The target is the flagellar transcriptional activator FlhD from Trinickia symbiotica.

Target sequence: MSCDIHQSIQEINRSYLALVQRILRDDRAEGMATLGLSAPLAELLVELSEDQTQKLAARDQLICLFRFTDRAVLGGLADRGRQLAKTAA

Starting minibinder: SSSISREDLEKLLSFKRKVEDVSSPEEVEAVREEMQELIDAFAREDNSEVVRELKELIDRLFRASDRLDPRDIRDIIILALRILIARARRRLS

This is the structural model for those sequences.
């Protein structure tokens, strides 16, 4: 069917997560400052498994835009173990 | 060994200010080539996997740009520029 934009969003999300993990592994404190991430969120993102990364990337929204709203992003990722936040309704 | 110059950093800062005002598809298209040129030029002087992956992210973004909100594209470009600026500052200090 017509799912090109959803696939594009998932590919962008996957690229973003890979980039974020690499930046944070290289220098955690500097990466957090550059990316606008709180310490709890940075620890969560660094520890994501490949399976968890694929599930998070499968959202229909661009997840890189959450970097400026620590509470909203933290809330969404805190719900990851049960289901992705914003799979909403 | 890096040869990132102060002029390279100033170009990034100046372009970031220009991108901050982008809000329409026409304005996204107007900054597309300059963004691609800046990241390619940076990649010639910084051969790291971070920069290579950042270029991939930006390439994917622009491939889908006609189907995305131009303000979301702006914000992702700004994120990319923050990453490049941070790397440029590290190499200059």
């Amino acid at each position: 069917m017509s799912c090109d934009i959803h696939q594009s969003i998932q590919e962008i999300n996957r690229s973003y997560l890979a980039l974020v993990q690499r930046i944070l592994r290289d220098d955690r404190a500097e990466g957090m400052a550059t990316l606008g991430l709180s310490a709890p969120l940075a620890e969560l993102l660094v520890e994501l498994s490949e399976d968890q990364t694929q599930k998070l990337a499968a959202r229909d929204q661009l997840i890189c835009l959450f970097r400026f709203t620590d509470r909203a992003v933290l809330g969404g990722l805190a719900d990851r173990g049960r289901q992705l936040a914003k799979t909403a309704a | 060994s890096s040869s990132i110059s102060r002029e390279d950093l100033e170009k990034l800062l100046s372009f970031k200010r220009k991108v901050e005002d982008v809000s329409s598809p026409e304005e996204v298209e107007a900054v597309r080539e300059e963004m691609q040129e800046l990241i390619d030029a940076f990649a010639r002087e910084d051969n790291s996997e971070v920069v290579r992956e950042l270029k991939e992210l930006i390439d994917r973004l622009f491939r889908a740009s006609d189907r995305l909100d131009p303000r979301d594209i702006r914000d992702i470009i700004i994120l990319a520029l923050r990453i490049l600026i941070a790397r440029a500052r590290r190499r200059l200090s």

Every structure and binding outcome here is predicted by computation, and none has been measured.

Q: In the binder, Leu57 of helix 3 rests on target Ile12, Ser15 and Tyr16, while Arg82 of helix 4 hydrogen-bonds to the backbone of target Ala33 and Thr34. What does Leu57→Glu/Arg82→Phe do?

A: Computed binding drops sharply, and the mutant cannot be placed reliably on the target. A charge in a greasy patch or the loss of arginine's hydrogen bonding could be responsible. The starting design remains the baseline.

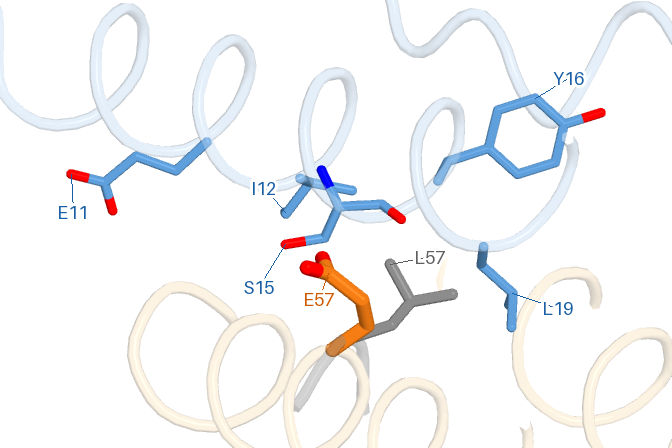
Leu57→Glu, overlaid on the baseline's pose near target Ile12, Ser15 and Tyr16, with the old side chain gray, the new one orange and target residues blue. The close-ups each come from a single predicted structure, whose polar contacts are dashed; the discussion ignores those that don't recur across predictions.

Q: Binder Arg60, in helix 3, lies against target Glu11, forms a salt bridge with it and hydrogen-bonds to Ser15. How does Arg60→Lys fare?

A: Predicted binding is improved, and this mutant becomes the baseline. Lysine keeps the packing and hydrogen bond but not the salt bridge. Binder Ile83 gains target Leu19, while Leu57 leaves Tyr16. These shifts do not clearly explain the gain, though the salt bridge appears dispensable.

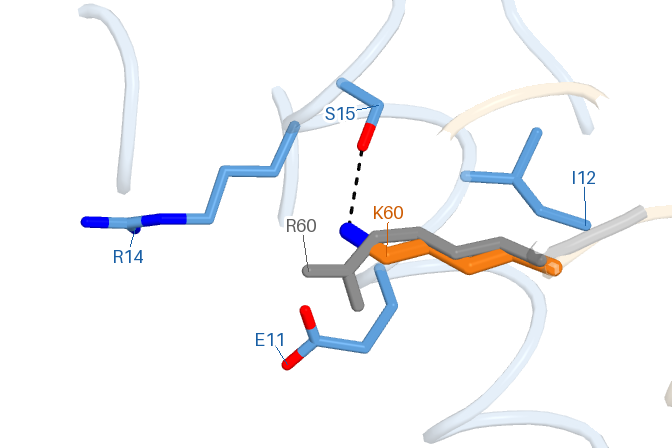
Arg60→Lys beside target Glu11 and Ser15.

Q: Binder Leu68, in a loop, touches target Ile5, and Ile76 in helix 4 sits on target Cys64 and Leu65. What about Leu68→Met/Ile76→Phe?

A: Predicted binding is essentially unchanged, so the baseline stays. Met68 adds target Leu62, while Phe76 keeps only Cys64. Both remain hydrophobic, and their effects may be small or may cancel.

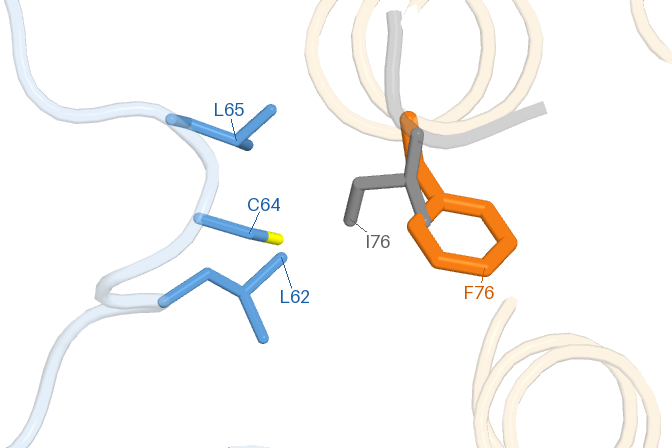
Ile76→Phe with target Leu62, Cys64 and Leu65.

Q: Binder Ser3, in the opening loop, has no lasting target contact. Glu53 in helix 3 packs against target Arg22 and pairs with its charge. What follows from Ser3→Pro/Glu53→Asn?

A: The mutant is far inferior by the score and is dropped. Pro3 stays off the target, and Asn53 trades Arg22 for Leu19. Losing the salt bridge to a shorter, neutral side chain is the likelier cause, though the proline cannot be excluded.

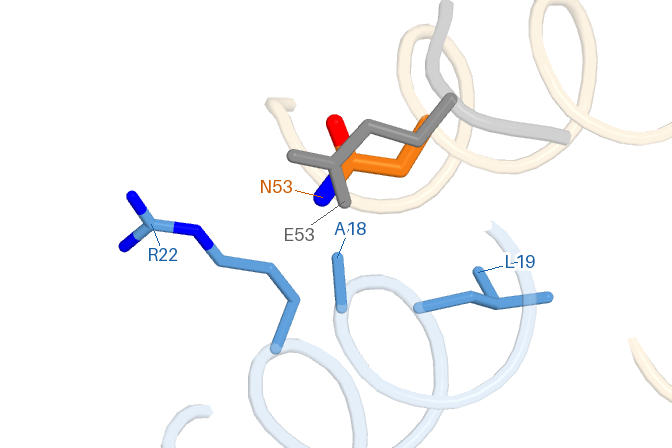
Glu53→Asn near target Leu19 and Arg22.

Q: From helix 4, binder Ile83 nestles against target Leu19, Ile23 and Leu35. What happens with Ile83→Tyr?

A: This mutation is expected to hurt badly, and is not kept. Tyrosine touches target Ile23 and Thr34 but neither leucine. Contacts shift elsewhere too, with binder Lys60 no longer packing on target Glu11. The ring and its hydroxyl are probably too bulky and polar for this aliphatic patch.

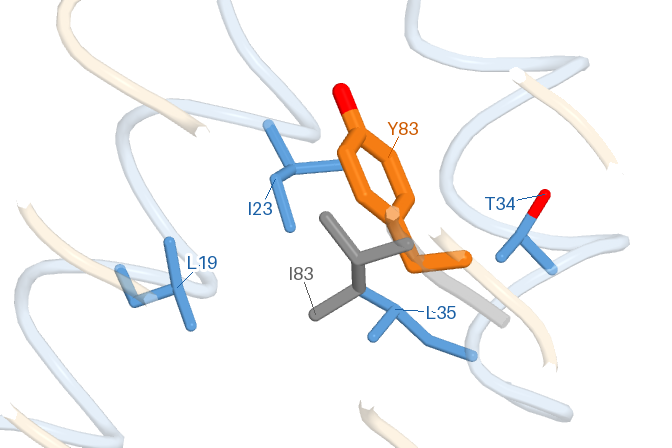
Ile83→Tyr among target Leu19, Ile23, Thr34 and Leu35.

Q: Binder Glu49, in helix 3, leans on target Arg22, and Arg90 in helix 4 forms salt bridges with target Asp26 and Glu30. Where does Glu49→Gln/Arg90→Lys lead?

A: Computed binding holds about level, and the baseline stands. Gln49 still touches Arg22, and Lys90 pairs with Glu30 alone. Position 49 seems not to need its charge, and lysine may be enough for the target's acidic patch.

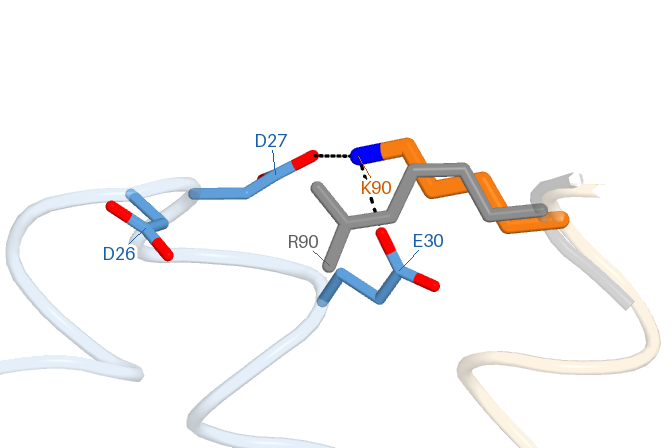
Arg90→Lys beside target Asp26 and Glu30.

Q: Binder Leu57 now contacts target Ile12 and Ser15, and Arg90 pairs with target Asp26 and Glu30. What comes of Leu57→Lys/Arg90→Tyr?

A: Predicted binding is greatly reduced, with no dependable bound arrangement, so the mutant is discarded. Both charges tried at 57 have accompanied this result, suggesting a nonpolar site. Neither came alone, however, and tyrosine also removes the positive charge at 90.

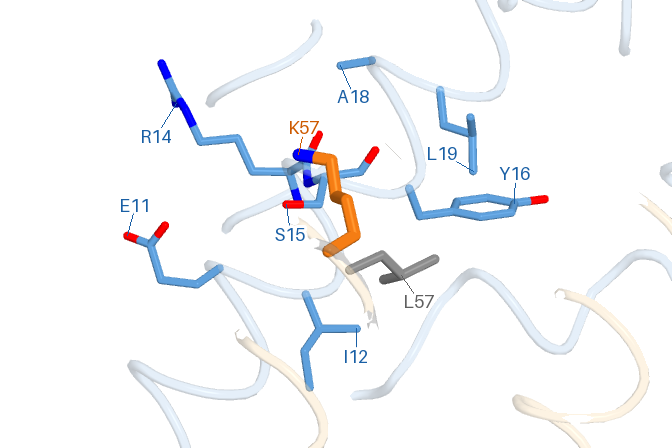
Leu57→Lys overlaid on the baseline's pose, near target Ile12, Ser15, Tyr16 and Leu19.

Q: Also in helix 3, binder Val50 touches target Arg22 and Ile23. With Leu57 still on target Ile12 and Ser15, how does Val50→Ile/Leu57→Phe compare?

A: It is superior by the score, and both mutations join Lys60 in the baseline. Ile50 extends to target Asp26. Phe57 adds target Tyr16, Leu19 and Cys64, plus a backbone hydrogen bond with Ser15, although binder Lys60 loses its bond to that serine. Larger hydrophobic side chains probably fill the interface better, but the credit cannot be divided between them.

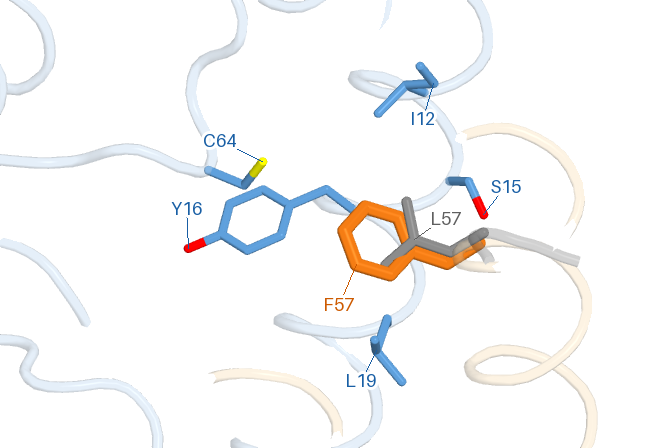
Leu57→Phe amid target Ile12, Ser15, Tyr16, Leu19 and Cys64.

Q: Binder Glu56, within helix 3, only grazes target Ser15. What is the effect of Glu56→Pro?

A: Computed binding goes down steeply, and the baseline is retained. Proline grazes Ser15 just as lightly, so that contact offers no explanation. Lacking a backbone NH for helical hydrogen bonding, it probably strains the helix carrying Glu53 and Phe57.

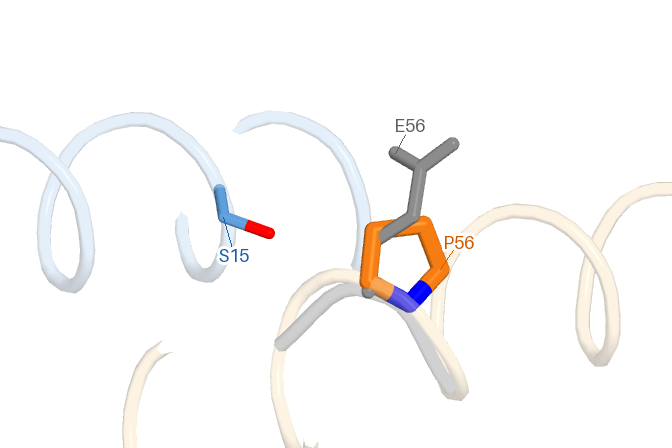
Glu56→Pro next to target Ser15.

Q: In helix 4, binder Ile73 makes no persistent target contact, while Asp75 forms a salt bridge with the target's Arg67. What does Ile73→Val/Asp75→Arg bring?

A: Predicted binding barely moves, and neither mutation is kept. Val73 remains out of contact, and Arg75 settles on target Leu65. Since even a charge reversal is tolerated, that salt bridge probably contributes little, or the new packing offsets it.

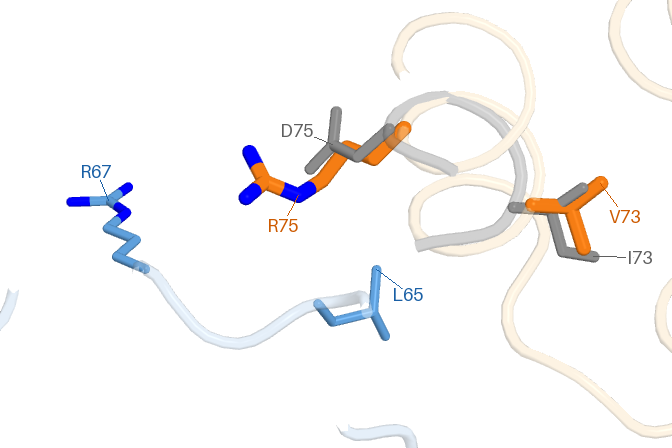
Asp75→Arg and Ile73→Val, with target Leu65 and Arg67.

Q: The binder has its own Arg67, in a loop, lying against target Ile5. What about Arg67→Met?

A: The two designs are about equal by the score, so arginine stays. Methionine touches the same isoleucine, suggesting that this contact uses the side chain's nonpolar length and not its charge.

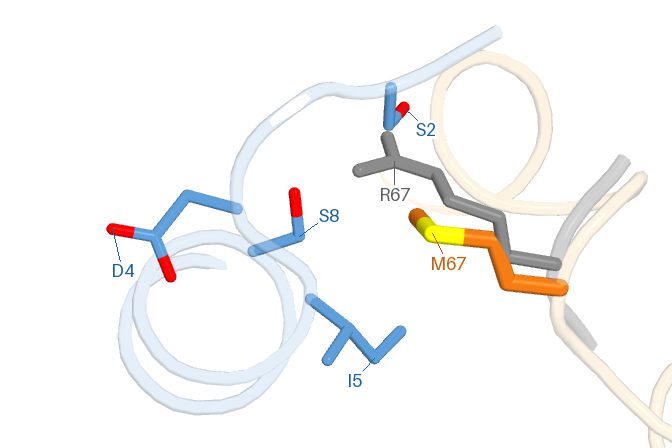
Binder Arg67→Met near target Asp4, Ile5 and Ser8.

Q: Binder Asp21, in helix 1, has no regular contact with the target. How does Asp21→Gly turn out?

A: It is expected neither to help nor to hurt, and is left out. Binder Glu49 gains a salt bridge with target Arg22, to no evident benefit. Glycine can loosen a helix, but this position is probably too remote to matter.

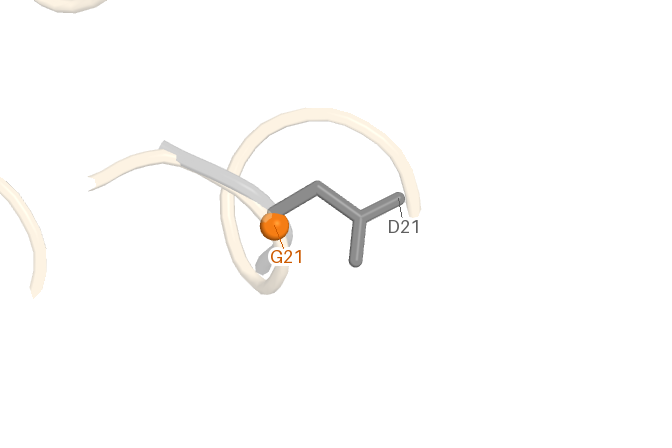
Asp21→Gly, with no target residue near enough to show.

Q: Binder Glu45, in helix 2, does not consistently meet the target, and Asp75 pairs with target Arg67. What results from Glu45→Lys/Asp75→His?

A: Computed binding stays much the same, as does the baseline. Lys45 makes no lasting contact, His75 merely brushes target Leu65, and binder Leu61 picks up target Ile12. Again, the salt bridge from 75 looks optional.

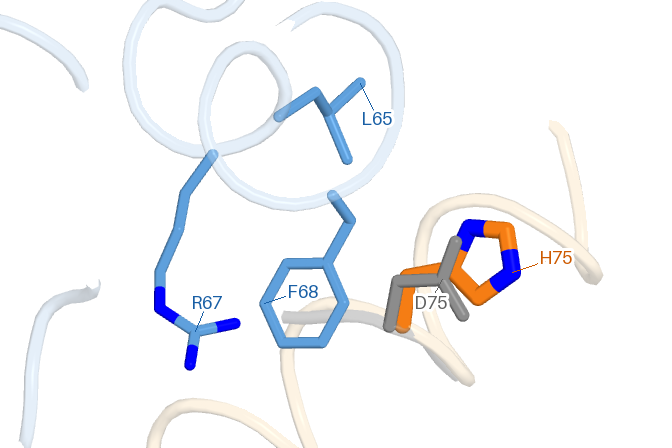
Asp75→His near target Leu65, Arg67 and Phe68.

Q: Binder Arg63 belongs to helix 3 but has no stable target contact. What does Arg63→Lys do?

A: Predicted binding is about unchanged, and the mutation is not adopted. Lysine preserves the charge and also stays off the target, which presumably leaves the interface undisturbed.

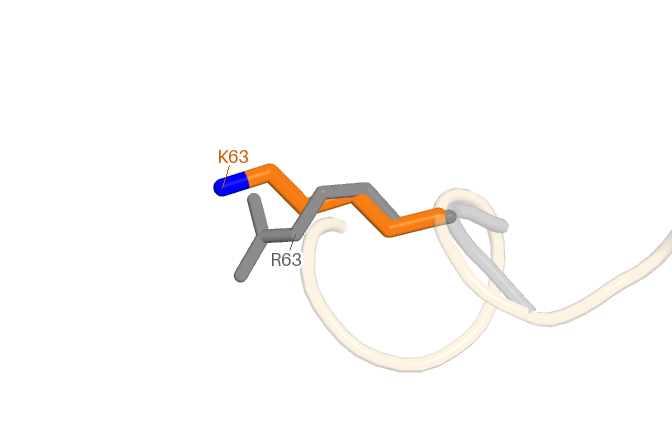
Arg63→Lys, with no target residue within drawing range.

Q: Along helix 4, binder Ile76 covers target Cys64 and Leu65, and Arg87 forms a salt bridge with target Asp26. How does Ile76→Leu/Arg87→Lys fare?

A: Predicted binding is much reduced, so the baseline holds. Leu76 keeps its partners, but Lys87 loses hold of the target. Binder Phe57 also leaves target Cys64, and binder Leu68 leaves target Leu62. Lysine's shorter reach may be the cost, or leucine's different branching may disturb nearby packing. This mutant cannot separate the two.

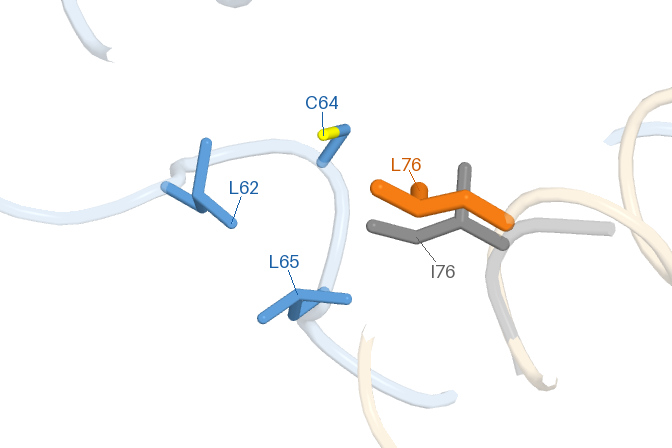
Ile76→Leu against target Leu62, Cys64 and Leu65.

Q: Binder Ser5, in the opening loop, has no sustained target contact, and binder Arg67 rests on target Ile5. What happens with Ser5→Thr/Arg67→Met?

A: Computed binding shows no real change, and neither mutation is carried forward. Thr5 stays out of contact and Met67 keeps target Ile5, consistent with methionine's neutral result alone.

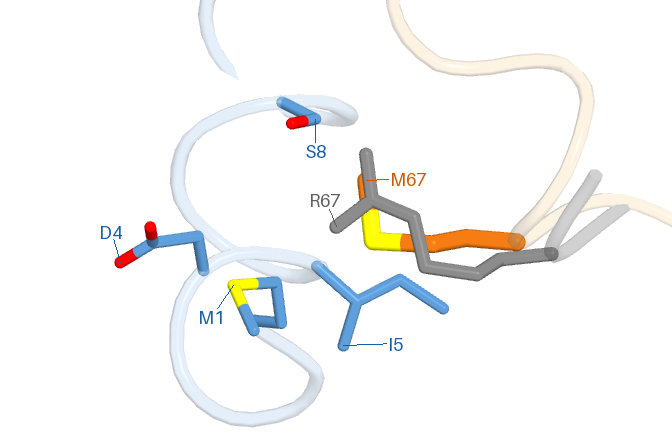
Binder Arg67→Met beside target Met1, Asp4, Ile5 and Ser8.

The best design overall carries Val50→Ile/Leu57→Phe/Arg60→Lys. Its predicted binding is greatly improved over the start, and its interface is modelled with confidence.

Final sequence: SSSISREDLEKLLSFKRKVEDVSSPEEVEAVREEMQELIDAFAREDNSEIVRELKEFIDKLFRASDRLDPRDIRDIIILALRILIARARRRLS

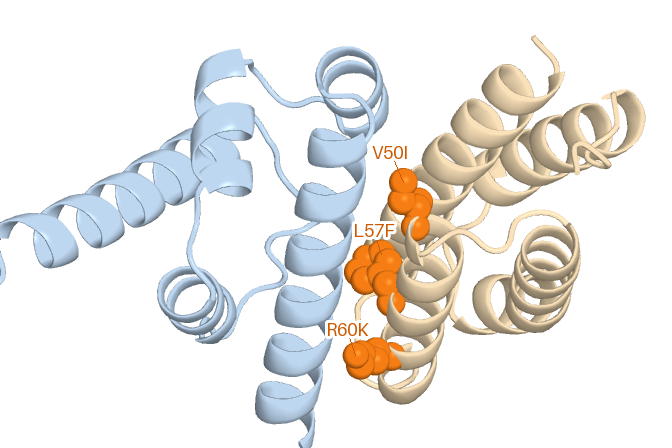
The final complex, with the target pale blue, the binder pale orange and the side chains changed from the start as orange spheres.

The predictions favor a hydrophobic center presented by binder helices 3 and 4. Phe57 spreads over target Ile12, Tyr16, Leu19 and Cys64, and Ile50 meets target Ile23, a pair favored together. Binder Ile83 suits target Ile23 and Leu35 as a compact aliphatic residue, while Leu54, Ile76 and Leu79 complete the nonpolar surface.

Around that center, the favored design offers acidic Glu53 to target Arg22, Arg87 and Arg90 to the acidic patch of target Asp26 and Glu30, and Arg82 to the backbone of target Ala33 and Thr34. Lysine is preferred to arginine at binder position 60 and appears acceptable at 90. Binder positions 49, 67 and 75 tolerate the substitutions tried.

The predictions argue most directly against tyrosine at binder position 83 and proline at 56. On evidence from paired mutations only, they also discourage a charge at 57, removing the acid at 53, aromatics at 82 or 90, and combining Leu76 with Lys87.